User: The target is a carrier domain-containing protein from an unclassified Frankia.

Target sequence: MRSVVREIARIELDGIDRTTTFTDLDLDSLTVVEIATAVEERLGSRMPADVLTDLATIGELESAVRRMAGGPDAVTSPAT

Starting antibody Fv, numbered sequentially along each chain: VH: QVQLVQSGAEVKKPGSSVKVSCKASGGTLRNYDISWVRQAPGQGLEWMGGIRRKHDRTNYAQKFQGRVTITADESSAYMELSSLRSEDTAVYYCATLEKSGLPTFMAYWGQGTLVTVSS VL: DIQMTQSPSTLSASVGDRVTITCRASQNIYAFLAWYQQKPGKAPNLLIYKASTLQTGVPSRFSGSGSGTEFTLTISSLQPDDLATYYCQQSLRGHTFGQGTKVEVK

Predicted complex (target, then binder):
């Protein structure tokens, strides 16, 4: 994820808080979609359109990418 | 929730400029992105541009690039349209986006400001 | 630029009718779509965002569906208070509104 953001948005994420919004980074919806699409290609996995549209922060993007990296049906962590 | 109050109606001559203000009542606009939308009589809604408040970064619709300037301070946003023509006669709205980030939607709207451009 | 086309431009319906308004985007906008209601002399009101999420305080007879390029606003049982013009709006790349759909009572 971090390398994709650097390549597409020209932003270094080192030391950036998870609560940082895309607006804080001057990113628009199109740029975030481009980042997500590049991540999808690298992982061979698709982010649901409703998840993509609902992203607002770097932390949310990172969490969504981690779910994709767990595969098509990622093993559910114990939620109890 | 934010309530937006806009400046009053204006009558302008062709070639002049108009500056419309938009103020938050009971709060600040610091955490809101602000968009400006106009509506000519009997016509649809047309986005003109907006300002992202954390960096005061502006984005303008290509149709208005070069004629529109959007600015803001702590509690108010402003839209200035120059080189006015009769087809610029419209109601001008400001609107806030409820959340910074994606996606962005215009949750709270001002009451509108009629600008009439006539000879 | 992303163009938004609404149909129909005008719709006449009776109180109690099911009303459907369609919005088409010129390219994939995922779910970056909102619906607004505007009554004469008033500012628009947000009804639906993210294609299908109802704004707080909006009656449940309103619903939105679709993704990609085709989107639908549905009013399950038209009420007198719903007589208005409806606009779709994309927010993927800047903002673009559809031309509007005026809903009238027979």
């Amino acid at each position: 994820m971090r390398s994709v953001v650097r390549e597409i948005a020209r932003i270094e994420l080192d030391g950036i808080d998870r609560t940082t919004t895309f607006t804080d980074l001057d990113l628009d919806s199109l740029t975030v979609v481009e980042i997500a699409t590049a991540v999808e290609e690298r992982l061979g996995s698709r982010m649901p359109a409703d998840v993509l549209t609902d992203l607002a922060t770097i932390g949310e993007l990172e969490s969504a990418v981690r779910r994709m990296a767990g595969g098509p049906d990622a093993v559910t962590s114990p939620a109890t | 929730q934010v309530q937006l109050v806009q400046s009053g109606a204006e009558v302008k001559k062709p070639g002049s400029s108009v500056k419309v203000s938009c103020k938050a009542s009971g709060g600040t606009l610091r955490n809101y992105d602000i968009s400006w939308v106009r509506q000519a009589p009997g016509q649809g809604l047309e986005w003109m541009g907006g300002i992202r408040r954390k960096h005061d970064r502006t984005n303008y619709a290509q149709k208005f690039q070069g004629r529109v300037t959007i600015t803001a301070d702590e509690s108010s946003a402003y839209m200035e349209l120059s080189s006015l023509r009769s087809e610029d006669t419209a109601v001008y709205y400001c609107a806030t986006l409820e959340k910074s980030g994606l996606p962005t939607f215009m949750a709270y709207w001002g009451q509108g400001t009629l600008v009439t451009v006539s000879s | 630029d992303i163009q938004m086309t609404q149909s129909p431009s005008t719709l006449s319906a009776s109180v109690g009718d099911r009303v459907t308004i369609t919005c088409r985007a010129s390219q994939n906008i995922y779910a970056f779509l909102a619906w607004y209601q505007q009554k004469p002399g008033k500012a628009p009101n947000l009804l639906i965002y993210k294609a299908s999420t109802l704004q707080t305080g909006v009656p449940s007879r309103f619903s939105g569906s679709g993704s990609g390029t085709e989107f639908t606003l549905t009013i399950s049982s038209l009420q007198p208070d719903d007589l208005a013009t409806y606009y779709c709006q994309q927010s993927l790349r800047g903002h673009t509104f559809g031309q509007g759909t005026k809903v009238e009572v027979k």

Reply: All structures and outcomes here come from computation, not from experiment.

User: Does histidine in place of VH Lys99 (CDR-H3), with serine in place of VL Ala31 (CDR-L1), improve recognition? Lys99 has no stable contact, while Ala31 touches target Thr53 and hydrogen-bonds to it through its backbone.

Reply: No, predicted recognition is about the same, so the starting design remains the current lead. His99 reaches target Thr23, and Ser31, also small, keeps alanine's contacts.

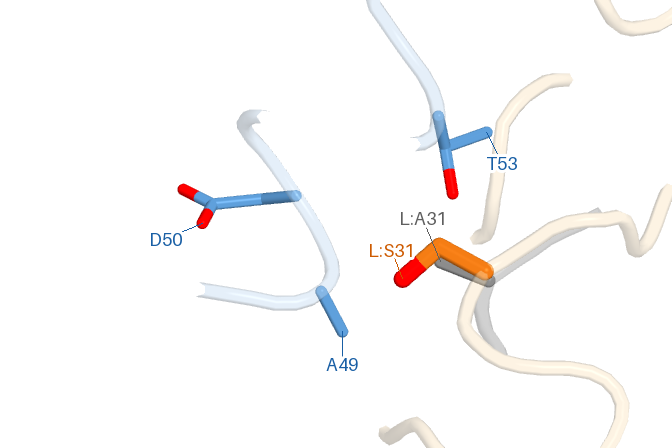
Serine in place of VL Ala31 near target Ala49, Asp50 and Thr53, with the old side chain gray, the new orange and the target blue. The close-ups each come from a single predicted structure, whose polar contacts are dashed; a bond that most other predictions lack is treated as absent in the text.

User: VL Arg93 (CDR-L3) rests against target Leu30. Should I worry about lysine in its place?

Reply: No, it seems to leave predicted binding alone, and the lead stays. Lysine's similarly long chain still meets Leu30, though VL Leu92 loses its backbone hydrogen bond there.

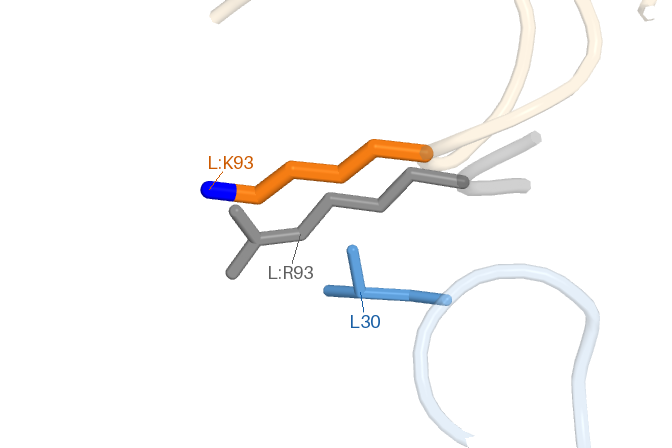
Lysine in place of VL Arg93, beside target Leu30.

User: VL Tyr30 (CDR-L1) touches target Val33 and Leu52. VL Leu92 touches target Ser29 and Val33, besides bonding to Leu30. What's the effect of asparagine in place of Tyr30 and phenylalanine in place of Leu92?

Reply: Negative, by prediction, so neither is kept. The mutant has no reliable modelled placement. Lost hydrophobic cover at 30 or crowding at 92 could be responsible.

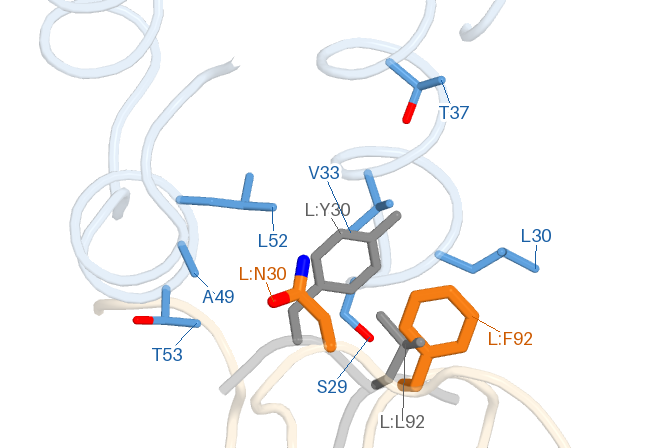
Asparagine at VL 30 and phenylalanine at VL 92, with target Ser29, Leu30, Val33 and Leu52.

User: Is the interaction likely to be reinforced by lysine in place of VH Glu98 and histidine in place of VH Lys99? Neither old residue contacts the target consistently.

Reply: Yes, it is predicted to be reinforced, and this becomes the current lead. His99 meets target Thr23, while Lys98 finds no lasting partner. VH Arg57 loses its packing against target Asp26, and VL Leu92 its backbone bond. These contacts hardly explain the gain, especially as His99 appears in an earlier neutral pair. Removing a negative charge near an acidic target may help.

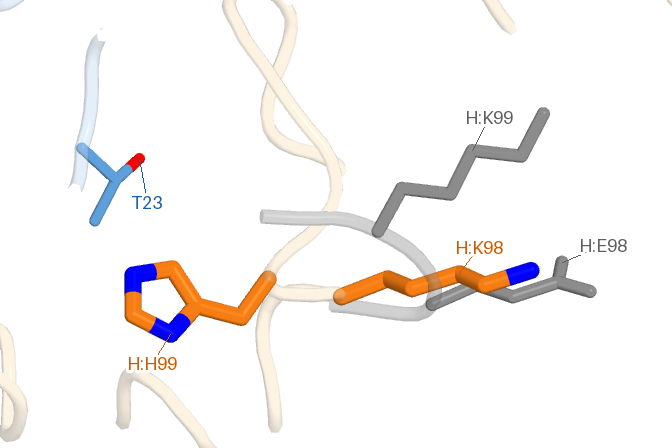
Lysine at VH 98 and histidine at VH 99, with target Thr23.

User: Would isoleucine in place of VH Gly101 and valine in place of VL Ala31 help or hurt? Gly101, in CDR-H3, grazes target Thr23 and Ala56, and Ala31 holds target Thr53.

Reply: Hurt, and badly, the predictions say, so the lead stands. No dependable binding arrangement emerges. Branched side chains may be too bulky at one or both sites.

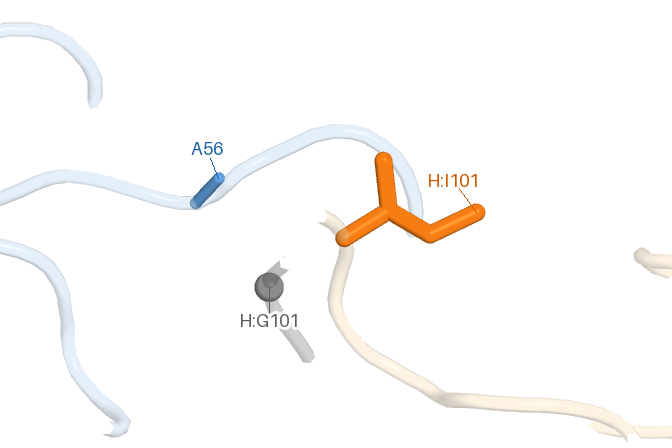
Isoleucine in place of VH Gly101, near target Ala56.

User: Does recognition improve with isoleucine in place of VH Pro103 (CDR-H3), serine in place of VL Ala31 and lysine in place of VL Arg93? Pro103 and Ala31 contact target Thr53, and Arg93 now only brushes target Leu30.

Reply: Yes, predicted recognition improves, and all three join the current lead. Ile103 lies against Thr53, Ser31 only skims it, and Lys93 meets Leu30. VH Leu102 gains contact with target Leu52 and Thr53, including a backbone bond to Thr53, while VH His99, VL Phe32 and VL Leu92 each lose a contact. Replacing proline may let the loop settle, though no mutant isolates that change.

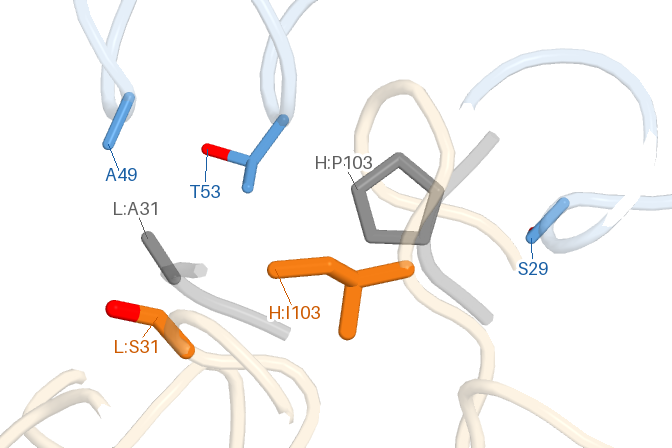
Serine at VL 31 and isoleucine at VH 103, with target Ser29, Ala49 and Thr53.

User: VH Leu102 nestles among target Phe22, Ser29, Val32, Leu52, Thr53 and Leu55, its backbone bonding to Ser29, Thr53 and Leu55. Should I worry about phenylalanine in its place?

Reply: Yes, binding is predicted to worsen, so leucine stays. The ring reaches target Val33, but both the packing and the bond with Thr53 disappear. It probably suits this hydrophobic pocket's shape less well.

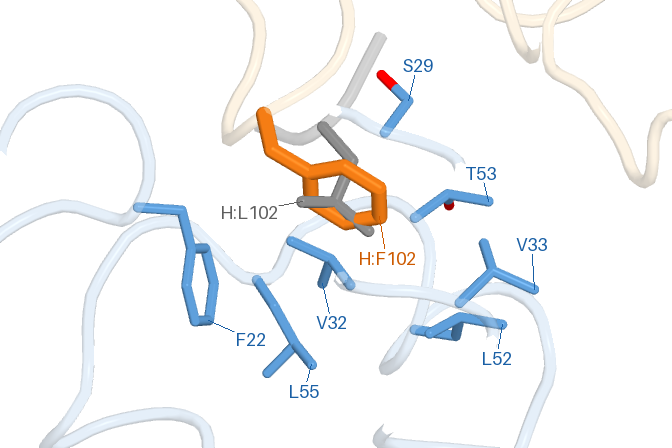
Phenylalanine in place of VH Leu102, among target Phe22, Val32, Val33 and Thr53.

User: What's the effect of arginine in place of that pocket residue, VH Leu102, plus glycine in place of VH His99, which grazes target Thr23?

Reply: Negative, strongly so in the predictions, and both are dropped. Gly99 has no stable contact. Arg102 makes hydrogen bonds but loses target Phe22 and Leu52. Burying a charge is plausibly costly, and glycine may also loosen the loop.

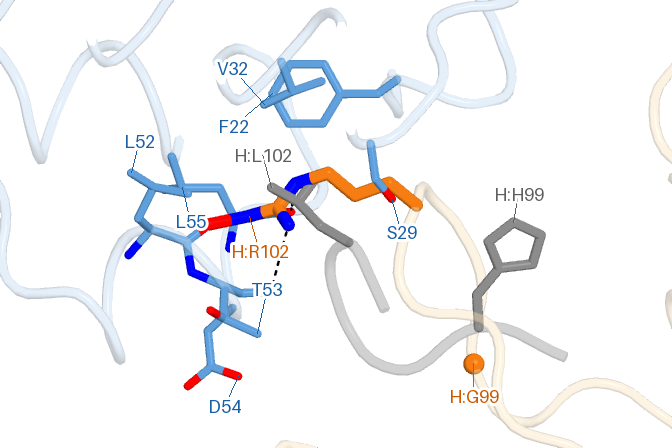
Arginine at VH 102 and glycine at VH 99, with target Phe22, Leu52, Thr53 and Leu55.

User: VL Tyr30 now covers target Val33, Leu52 and Thr53. Is proline in its place likely to reinforce the interaction?

Reply: No, it is expected to undermine it severely, so tyrosine stays. Proline only brushes Thr53. It probably leaves the hydrophobic patch uncovered and may distort the loop.

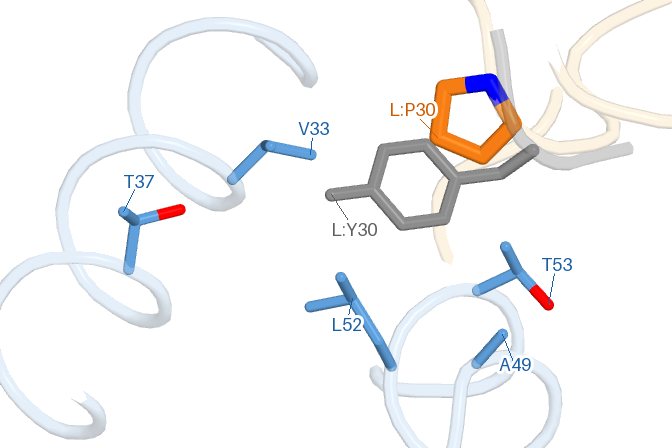
Proline in place of VL Tyr30, near target Val33, Leu52 and Thr53.

User: Would serine in place of VH Leu102, in the pocket by target Phe22 and Val32, help or hurt?

Reply: Hurt, according to the predictions, so the lead is unchanged. Serine keeps the backbone bonds and adds hydrogen bonds to target Leu52 and Thr53, but leucine's packing vanishes. Polar bonds apparently cannot make up for an unfilled pocket.

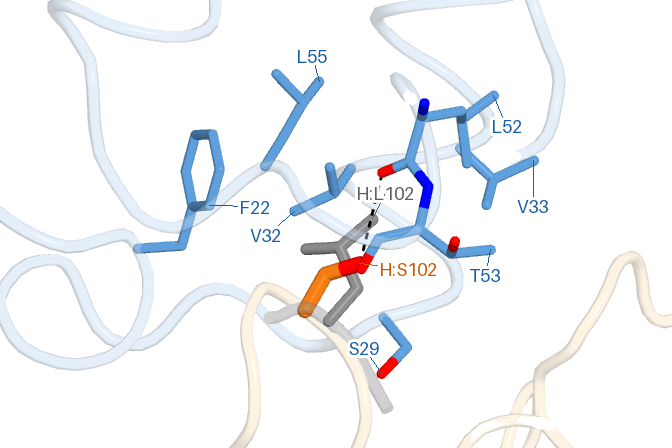
Serine in place of VH Leu102, with target Phe22, Val32, Leu52 and Thr53.

User: Does recognition improve with asparagine in place of VH Ser100, tyrosine in place of VH Leu102 and lysine in place of VL Tyr30? Ser100 skims target Thr53, Leu102 fills the pocket, and Tyr30 covers its patch.

Reply: No, predicted recognition worsens sharply, and none is kept. Asn100 still skims Thr53, but Tyr102 and Lys30 both lose it, and the backbone bonds from 102 to target Thr53 and Leu55 go. An oversized ring may again contribute, though the effects can't be separated.

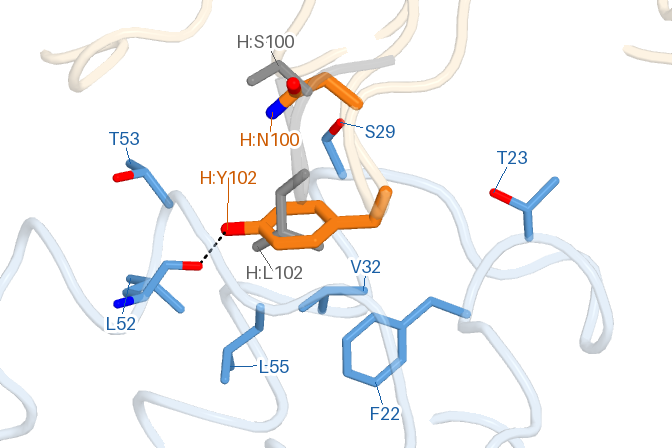
Tyrosine at VH 102 and asparagine at VH 100, with target Phe22, Leu52, Thr53 and Leu55.

User: Should I worry about isoleucine in place of VH Leu102 in the pocket, with threonine in place of VL Ser31, which grazes target Thr53?

Reply: No, predicted binding is about level, and the lead stays as it is. Ile102 keeps the backbone bonds and all the packing except with target Leu55. Thr31 still grazes Thr53, and VH His55 slips off target Asp26. The pocket seems to accept another aliphatic residue of leucine's size.

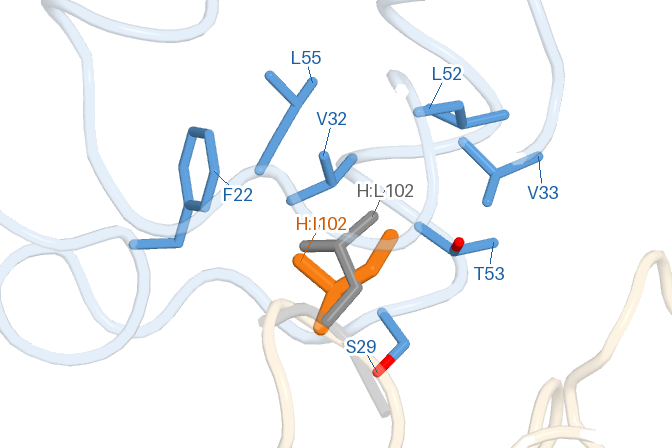
Isoleucine in place of VH Leu102, among target Phe22, Val32, Leu52 and Leu55.

User: In CDR-H2, VH Lys54 forms a salt bridge with target Asp24, while VH His55 bonds to that residue's backbone and touches target Asp26. What's the effect of phenylalanine in place of both?

Reply: Negative, by a large computed margin, so the lead holds. Both rings lean on Asp24, but the salt bridge and hydrogen bond are gone, and VH Leu102 loses packing with target Thr53. This acidic stretch probably prefers polar or positive partners.

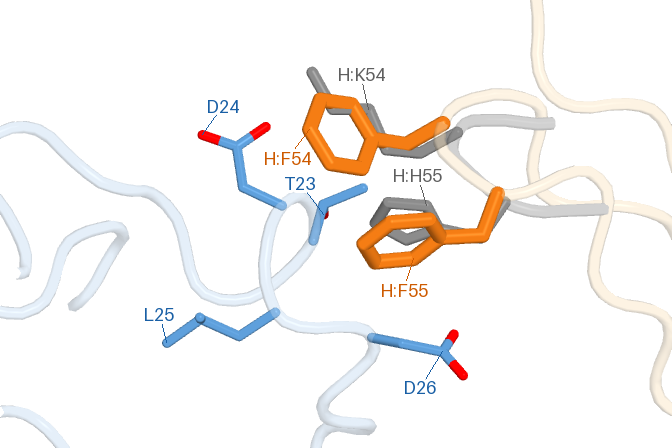
Phenylalanines at VH 54 and 55, near target Asp24 and Asp26.

User: Is the interaction likely to be reinforced by tyrosine in place of VL Phe32 (CDR-L1) and leucine in place of VL Ser91 (CDR-L3)? Phe32 touches target Ser29, Val33 and Thr53, while Ser91 now has no regular partner.

Reply: No, it is predicted to be greatly weakened, and neither carries forward. The placement is too uncertain to read contacts from. Both changes add bulk, so crowding is one possibility.

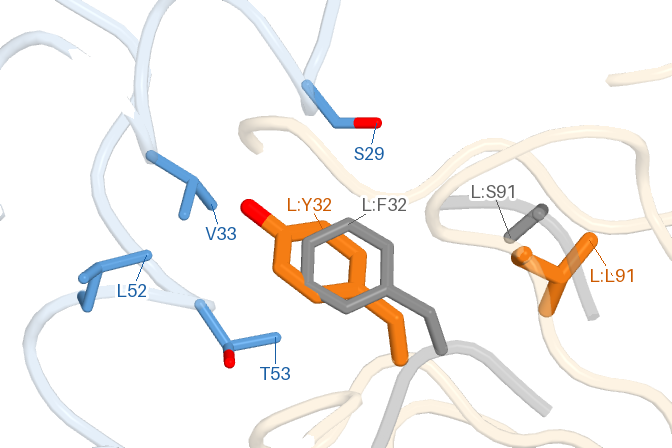
Tyrosine at VL 32 and leucine at VL 91, with target Ser29, Val33 and Thr53.

User: Would tyrosine in place of VH Thr104, a CDR-H3 residue without stable target contact, help or hurt?

Reply: Help, by prediction, making this the current lead. Tyr104 only brushes target Thr23 and Ser29, which explains little. It may fill space at the rim or steady the loop.

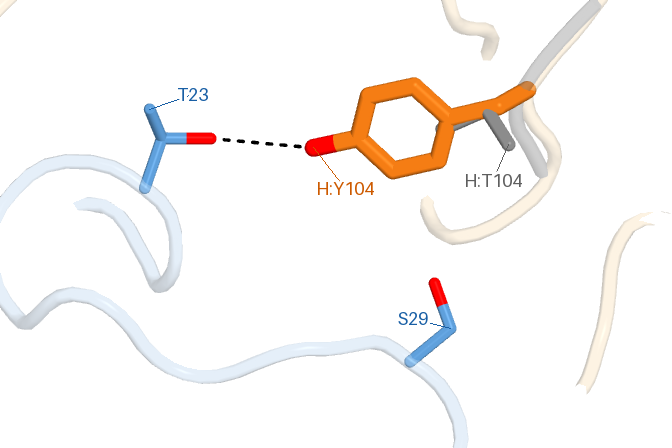
Tyrosine in place of VH Thr104, near target Thr23 and Ser29.

User: Does recognition improve with serine in place of VH Gly101 and aspartate in place of VH Tyr104? Gly101 now grazes target Thr53, Asp54 and Leu55, and Tyr104 has those light rim contacts.

Reply: No, predicted recognition is far worse, so both are dropped. Ser101 touches and hydrogen-bonds to Asp54, Asp104 has no stable contact, and VL Ser31 settles against Thr53. VH Leu102, however, loses its hold on target Leu52 and Thr53. A side chain at 101 may shift the loop, or the acidic target may repel aspartate.

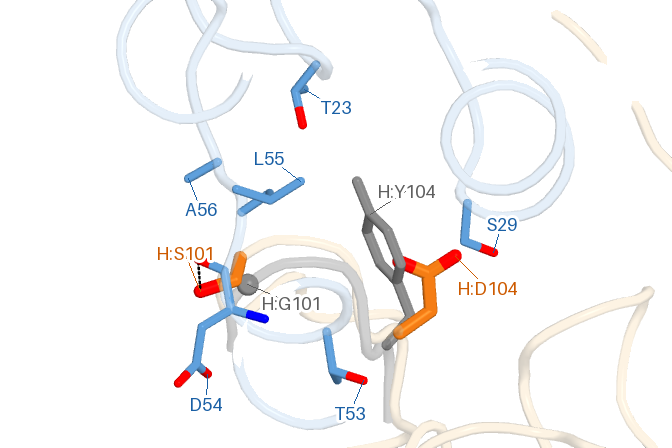
Serine at VH 101 and aspartate at VH 104, with target Thr23, Ser29, Thr53 and Asp54.

User: Which design comes out best?

Reply: The one with VH Lys98, His99, Ile103 and Tyr104, plus VL Ser31 and Lys93. It is predicted to bind far better than the start, with moderate confidence in its modelled interface.

Final sequence: VH: QVQLVQSGAEVKKPGSSVKVSCKASGGTLRNYDISWVRQAPGQGLEWMGGIRRKHDRTNYAQKFQGRVTITADESSAYMELSSLRSEDTAVYYCATLKHSGLIYFMAYWGQGTLVTVSS VL: DIQMTQSPSTLSASVGDRVTITCRASQNIYSFLAWYQQKPGKAPNLLIYKASTLQTGVPSRFSGSGSGTEFTLTISSLQPDDLATYYCQQSLKGHTFGQGTKVEVK

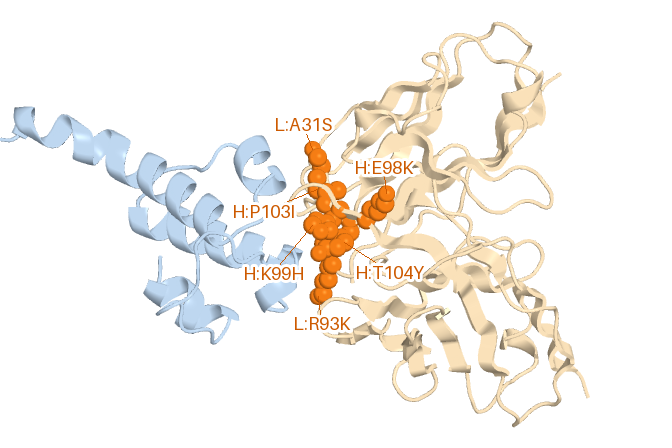
The final complex, with the target pale blue, the binder pale orange and the changed side chains as orange spheres.

User: What does this target want from a binder?

Reply: The predictions favor leucine or a similar aliphatic residue at VH 102, filling the pocket by target Phe22, Val32 and Leu52 while its backbone bonds to Ser29 and Thr53. They favor keeping the aromatic VL Tyr30 and Phe32 over target Val33, and the salt bridges from VH Lys54 to target Asp24 and from VL Lys50 to target Asp54. VL Leu92 and Lys93 cover target Leu30.

Every predicted gain includes a CDR-H3 change flanking the pocket residue. The predictions disfavor aromatic, charged or small polar residues at VH 102, and proline at VL 30. Judging only from combined changes, they also disfavor enlarging VH Gly101, adding bulk at VL 32 and 91, aspartate at VH 104, and hydrophobic rings facing target Asp24.